The target was an HTH tetR-type domain-containing protein from Actinomycetes.

Target sequence: MGTRDRAMDAAVELLGSHGLRALTHRRIDVAAGLPQGSTSNHFRTRAQLLQGVVEHLVAMEQAVFDAEERPQSIDGLVDALCTFIDLATGAQRTVTAARLALFVEAIHDHQVRDVLARGREHMEEWAAETVQSVGLPEPVITARRVMWQVEGIILQRLALGGERLSAEAEASLRACLGSDD

Starting nanobody (VHH), numbered sequentially along the chain: EVQLVESGGGLVQPGGSLRLSCAASGFNFGSLVTAWFRQAPGKEREGVSGINLFSGTTYYADSVKGRFTISSDNAKNTVYLQMNSLRPEDTAVYYCARGSNWLLRGVPEEDFDYWGKGTLVTVSS

All structures and binding outcomes here were predicted by computer, not measured.

Design 1 made two swaps in the binder's CDR2, N52->G and F54->A, and was predicted to bind far worse than the starting baseline. F54 had rested against target H56, A59, M60 and A63, while N52 only grazed target D9. The variant could not be placed reliably. Losing the aromatic ring was a plausible cause, though glycine might also have loosened the loop.

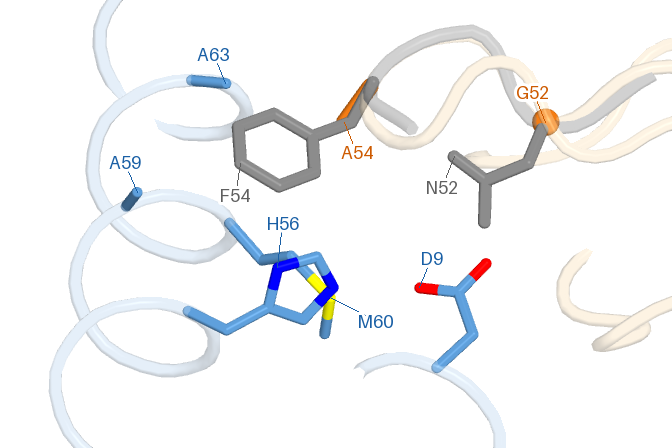
F54->A and N52->G overlaid on the baseline pose, with old side chains gray, new ones orange, and target D9, H56, A59, M60 and A63 blue. These views use one predicted model apiece and draw its polar contacts as dashes; only those that persist from model to model count as bonds in the text.

Design 2, N28->R in CDR1, was predicted to stabilize the complex and became the baseline. Asparagine had hardly reached target E68, whereas the longer, positively charged arginine formed salt bridges with target E68 and D79. Binder F29 also gained contact with target T83. Matching this acidic patch probably explained the improvement.

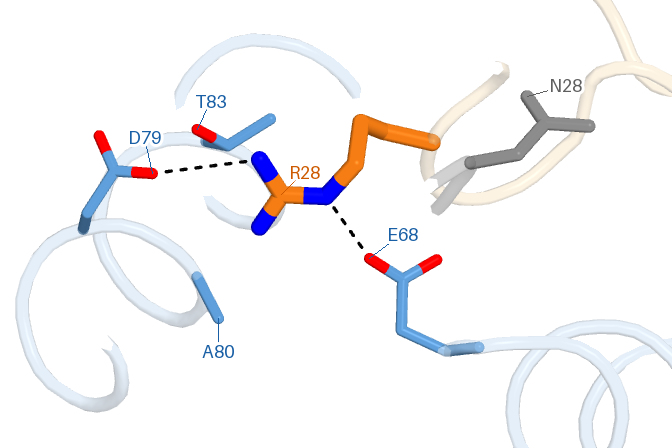
N28->R beside target E68, D79, A80 and T83.

Design 3 carried F54->L in CDR2 and was predicted to bind worse. Leucine kept contact with target M60 and A63 but lost H56 and A59, and binder L32 came away from target M60. Hydrophobicity alone seemed insufficient, since the broader ring had covered more of this helix.

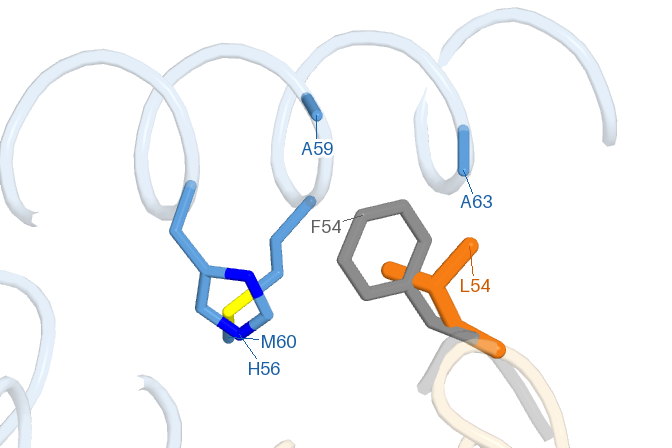
F54->L with target H56, A59, M60 and A63.

Design 4 paired S55->D in CDR2 with W102->Y in CDR3, a combination predicted to destabilize the complex. Serine's hydrogen bond to target D9 gave way to a negative charge near target D5 and D9, a likely source of repulsion. Tyrosine kept most of tryptophan's contacts but lost target E61. Binder F29 and L32 also lost target T83 and M60, respectively. Neither swap could be blamed alone.

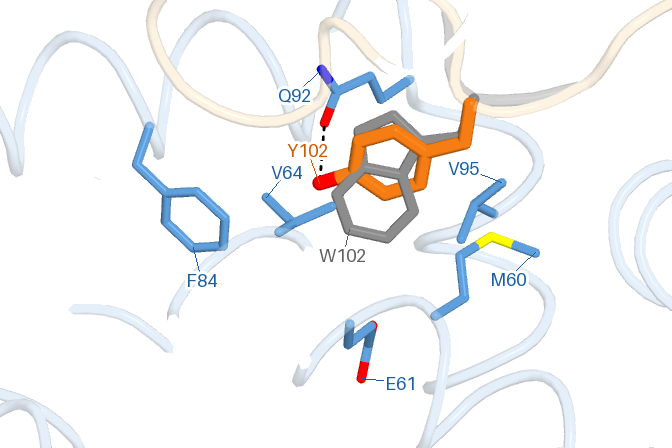
W102->Y among target M60, E61, V64, Q92 and V95.

With S100->L and L103->F in CDR3, design 5 was predicted to bind better, and both swaps entered the baseline. L100 preserved the backbone hydrogen bond to target Q92 and added nonpolar contact with target L87 and A91. F103 stayed against target V12, E13 and V95, trading D9 for T94. Together, the larger hydrophobic side chains apparently outweighed the loss of binder L32's contact with target M60 and binder W102's hydrogen bond to target Q92.

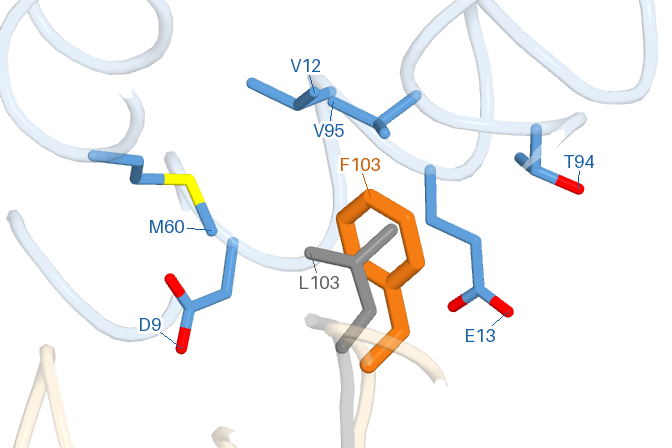
L103->F near target D9, V12, E13, T94 and V95.

Design 6 combined L32->K in CDR1 with S55->F in CDR2 and was predicted to destabilize the complex severely. L32 had lain against target V64, and S55 had hydrogen-bonded to target D9. No dependable pose emerged, but a charge on a nonpolar surface and a bulky ring in place of a hydroxyl were both plausible liabilities.

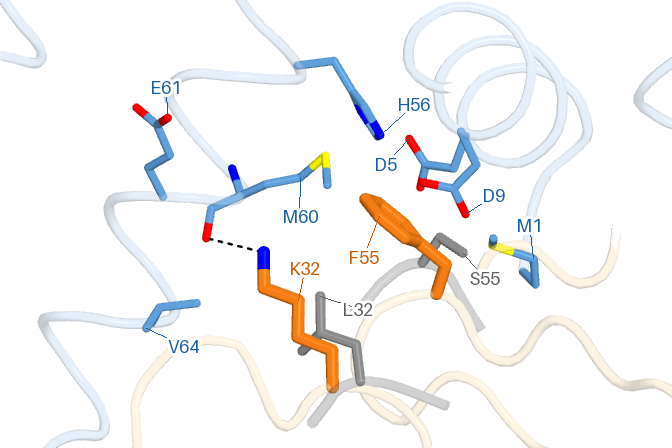
S55->F and L32->K with target D5, D9, M60 and V64.

Design 7, N101->S and W102->Y in CDR3, left predicted binding about the same, so the baseline stayed. Binder position 101 only brushed the target with either side chain. Tyrosine held on to target M60, V64, Q92 and V95 but not E61, while binder L32 regained target M60. The smaller aromatic appeared to be tolerated.

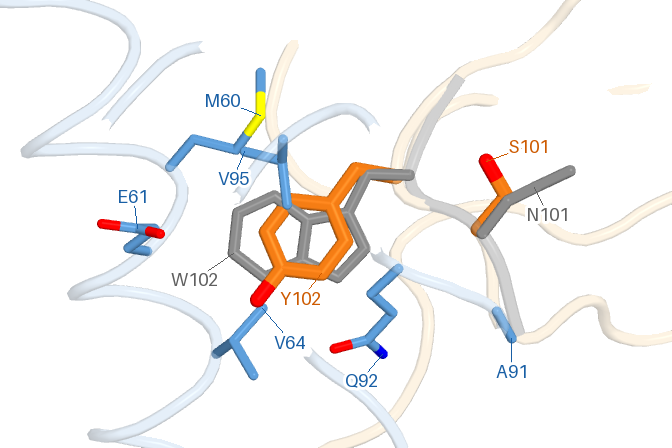
W102->Y and N101->S beside target M60, E61, V64, A91, Q92 and V95.

Design 8 joined S31->G in CDR1 to W102->Y in CDR3 and was predicted to stabilize the complex, so both swaps were carried forward. S31 had made no lasting contact, and G31 only skimmed target Q92. Y102 met the same target residues as tryptophan, including E61. Binder L32 and F103 gained target M60, while binder R28 lost its salt bridge to target E68 and binder F29 lost target T83. Glycine may have let the loops settle differently, but these mixed changes did not clearly explain the gain.

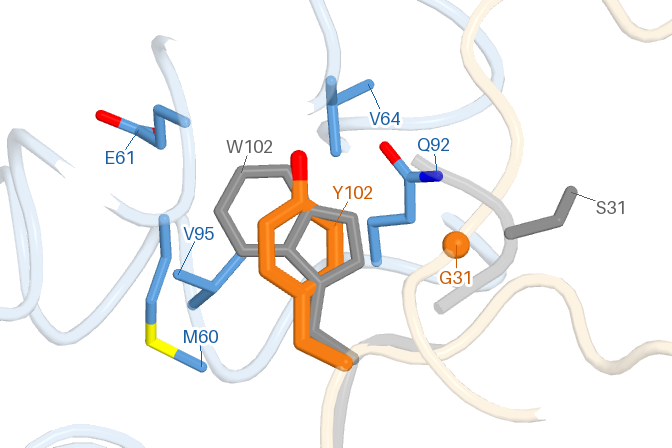
W102->Y and S31->G with target M60, E61, V64, Q92 and V95.

Design 9 introduced F29->L in CDR1 and S55->F in CDR2, and predicted binding was far worse. F29 had nestled among target F65, E68, A80, F84 and L87, and S55 had bonded to target D9. Without a trustworthy pose, the new contacts were unknown. Leucine may have underfilled the largely hydrophobic site, and phenylalanine could not replace serine's hydrogen bond.

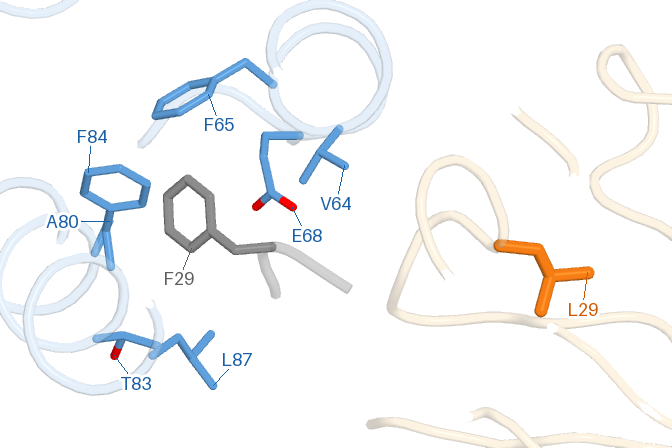
F29->L overlaid on the baseline pose, among target F65, E68, A80, F84 and L87.

In design 10, the CDR3 swaps Y102->R and F103->L were predicted to destabilize the complex greatly. The adjacent rings had covered a surface that included target V12, M60, V64 and V95. The variant found no convincing placement, perhaps because it brought a charge to that nonpolar patch while removing both rings.

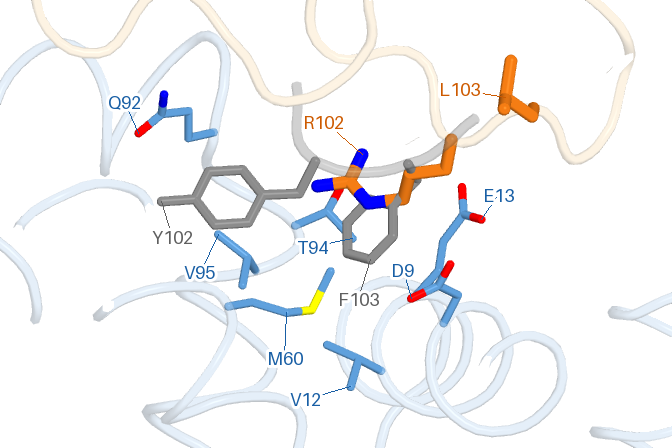
Y102->R and F103->L overlaid on the baseline pose, near target V12, E13, M60, Q92 and V95.

Design 11, with F29->G in CDR1 and S55->Q in CDR2, was predicted to bind much worse. Glycine retained the backbone hydrogen bonds to target E68 and Q92 but none of the ring's packing. Q55 lay against target D5 instead of bonding to D9. Binder T57 lost its own bond to target D9, and binder L32 and F103 lost target M60 and T94, respectively. The backbone bonds apparently could not make up for these combined losses.

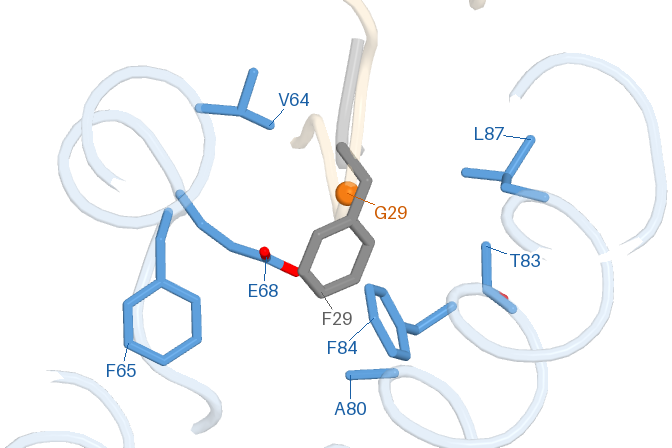
F29->G with target F65, E68, A80, F84 and L87.

Design 12 made the neighbouring CDR1 swaps R28->T and F29->I, which were predicted to destabilize the complex. Threonine gave up arginine's salt bridge to target D79 and contact with A80, and merely grazed target E68. Isoleucine made no consistent contact, and binder L100 lost target A91. Both the missing charge and a poor fit of the branched side chain could have contributed.

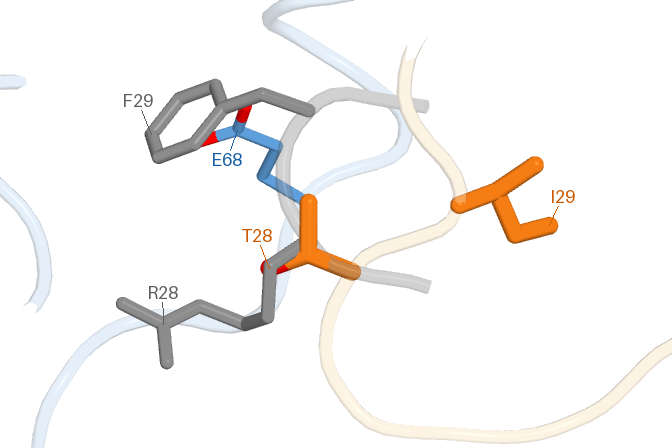
F29->I and R28->T near target E68, with the baseline binder overlaid on the new pose.

Design 13 made the single CDR3 swap F103->L and was predicted to bind worse. Leucine kept target V12, E13 and V95 and picked up D9, but lost M60 and T94. Binder Y102 also slipped off target E61. This reversion isolated a preference for phenylalanine, probably because its ring spanned the neighbouring helices more fully.

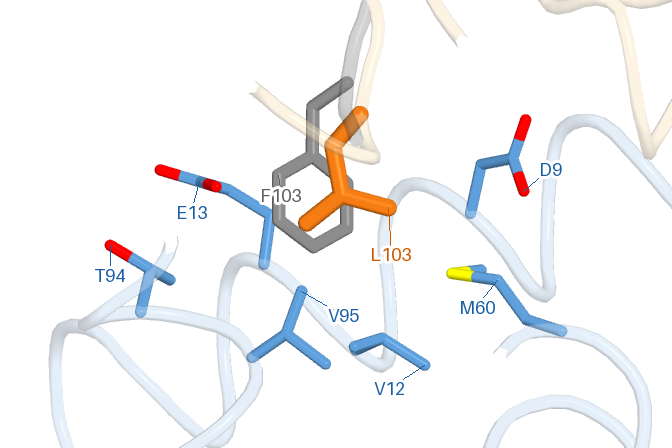
F103->L among target D9, V12, E13, M60, T94 and V95.

For design 14, F27->Y in CDR1, predicted binding was essentially unchanged, and the swap was not kept. Either ring made only glancing contact with target E68, so the added hydroxyl seemed to have little to engage.

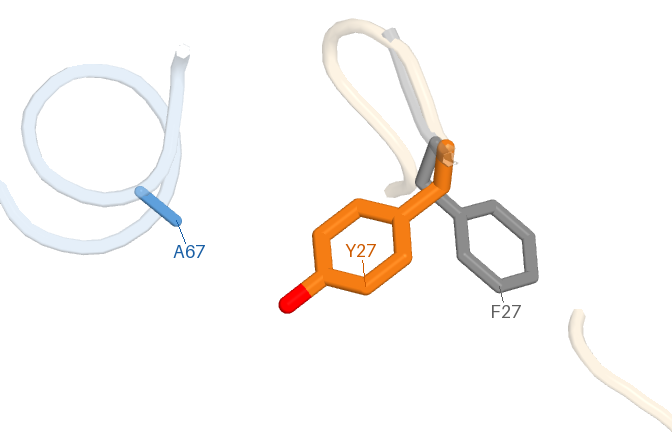
F27->Y beside target A67.

Design 15 carried S55->V in CDR2 and Y102->R in CDR3 and was predicted to destabilize the complex. Valine touched target D9 without serine's hydrogen bond, and binder T57 lost its bond there too. Arginine retained target M60 and V95 but shed E61, V64 and Q92. Binder L32 lost target M60, while binder F103 gained target D9. Both the lost hydrogen bonds and the sparser packing probably mattered.

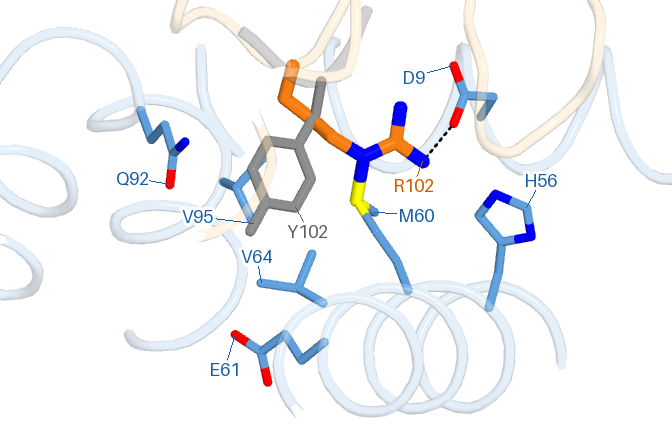
Y102->R with target M60, E61, V64, Q92 and V95.

Design 16 combined T57->R in CDR2 with F103->S in CDR3 and was predicted to bind far worse. T57 had touched target R6 and hydrogen-bonded to D9, while F103 had covered target V12, E13, M60, T94 and V95. The new pose was too uncertain to interpret. Serine likely left that surface bare, and arginine may have been repelled by target R6.

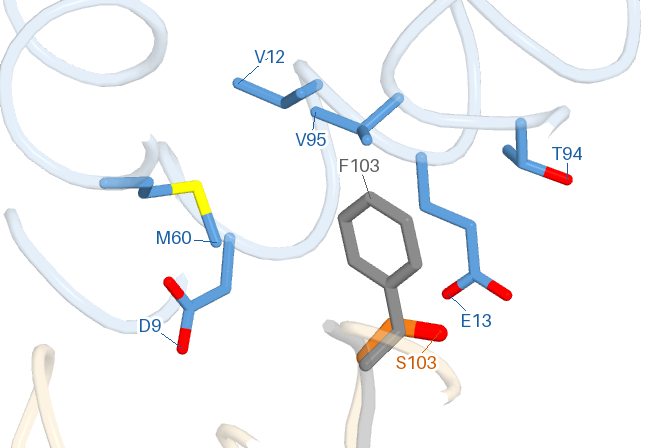
F103->S overlaid on the baseline pose, near target V12, E13, M60, T94 and V95.

Design 8 was the best overall, carrying N28->R, S31->G, S100->L, W102->Y and L103->F. It was predicted to bind far better than the starting nanobody, and its interface was modelled with confidence.

Final sequence: EVQLVESGGGLVQPGGSLRLSCAASGFRFGGLVTAWFRQAPGKEREGVSGINLFSGTTYYADSVKGRFTISSDNAKNTVYLQMNSLRPEDTAVYYCARGLNYFLRGVPEEDFDYWGKGTLVTVSS

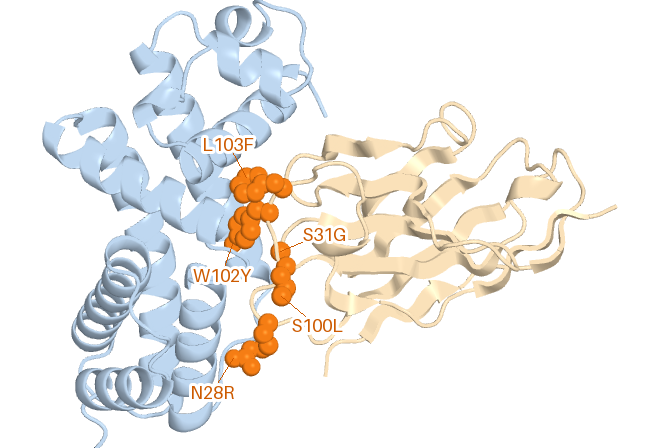
The whole final complex, with the target pale blue, the binder pale orange and side chains that differ from the start as orange spheres.

The predictions favored a binder with aromatic side chains in all three loops: F29 among target F65, F84 and L87, F54 along the target helix from H56 to A63, and Y102 and F103 over target M60 and V95. Single swaps supported phenylalanine over leucine at binder positions 54 and 103, while position 102 accepted tyrosine or tryptophan. Binder L32 and L100 extended this hydrophobic contact.

Around that core, the predictions favored binder residues that complemented the target's acids: R28 pairing with target D79, the small hydroxyl side chains of S55 and T57 bonding to target D9, and R105, which was never varied, meeting target E13. They disfavored designs that removed the core rings, put a positive charge at binder position 32, 57 or 102, or replaced binder S55 with an acidic or bulkier residue. The cautions at positions 29, 32, 55, 57 and 102 came from paired swaps, so the cost of each alone remained uncertain.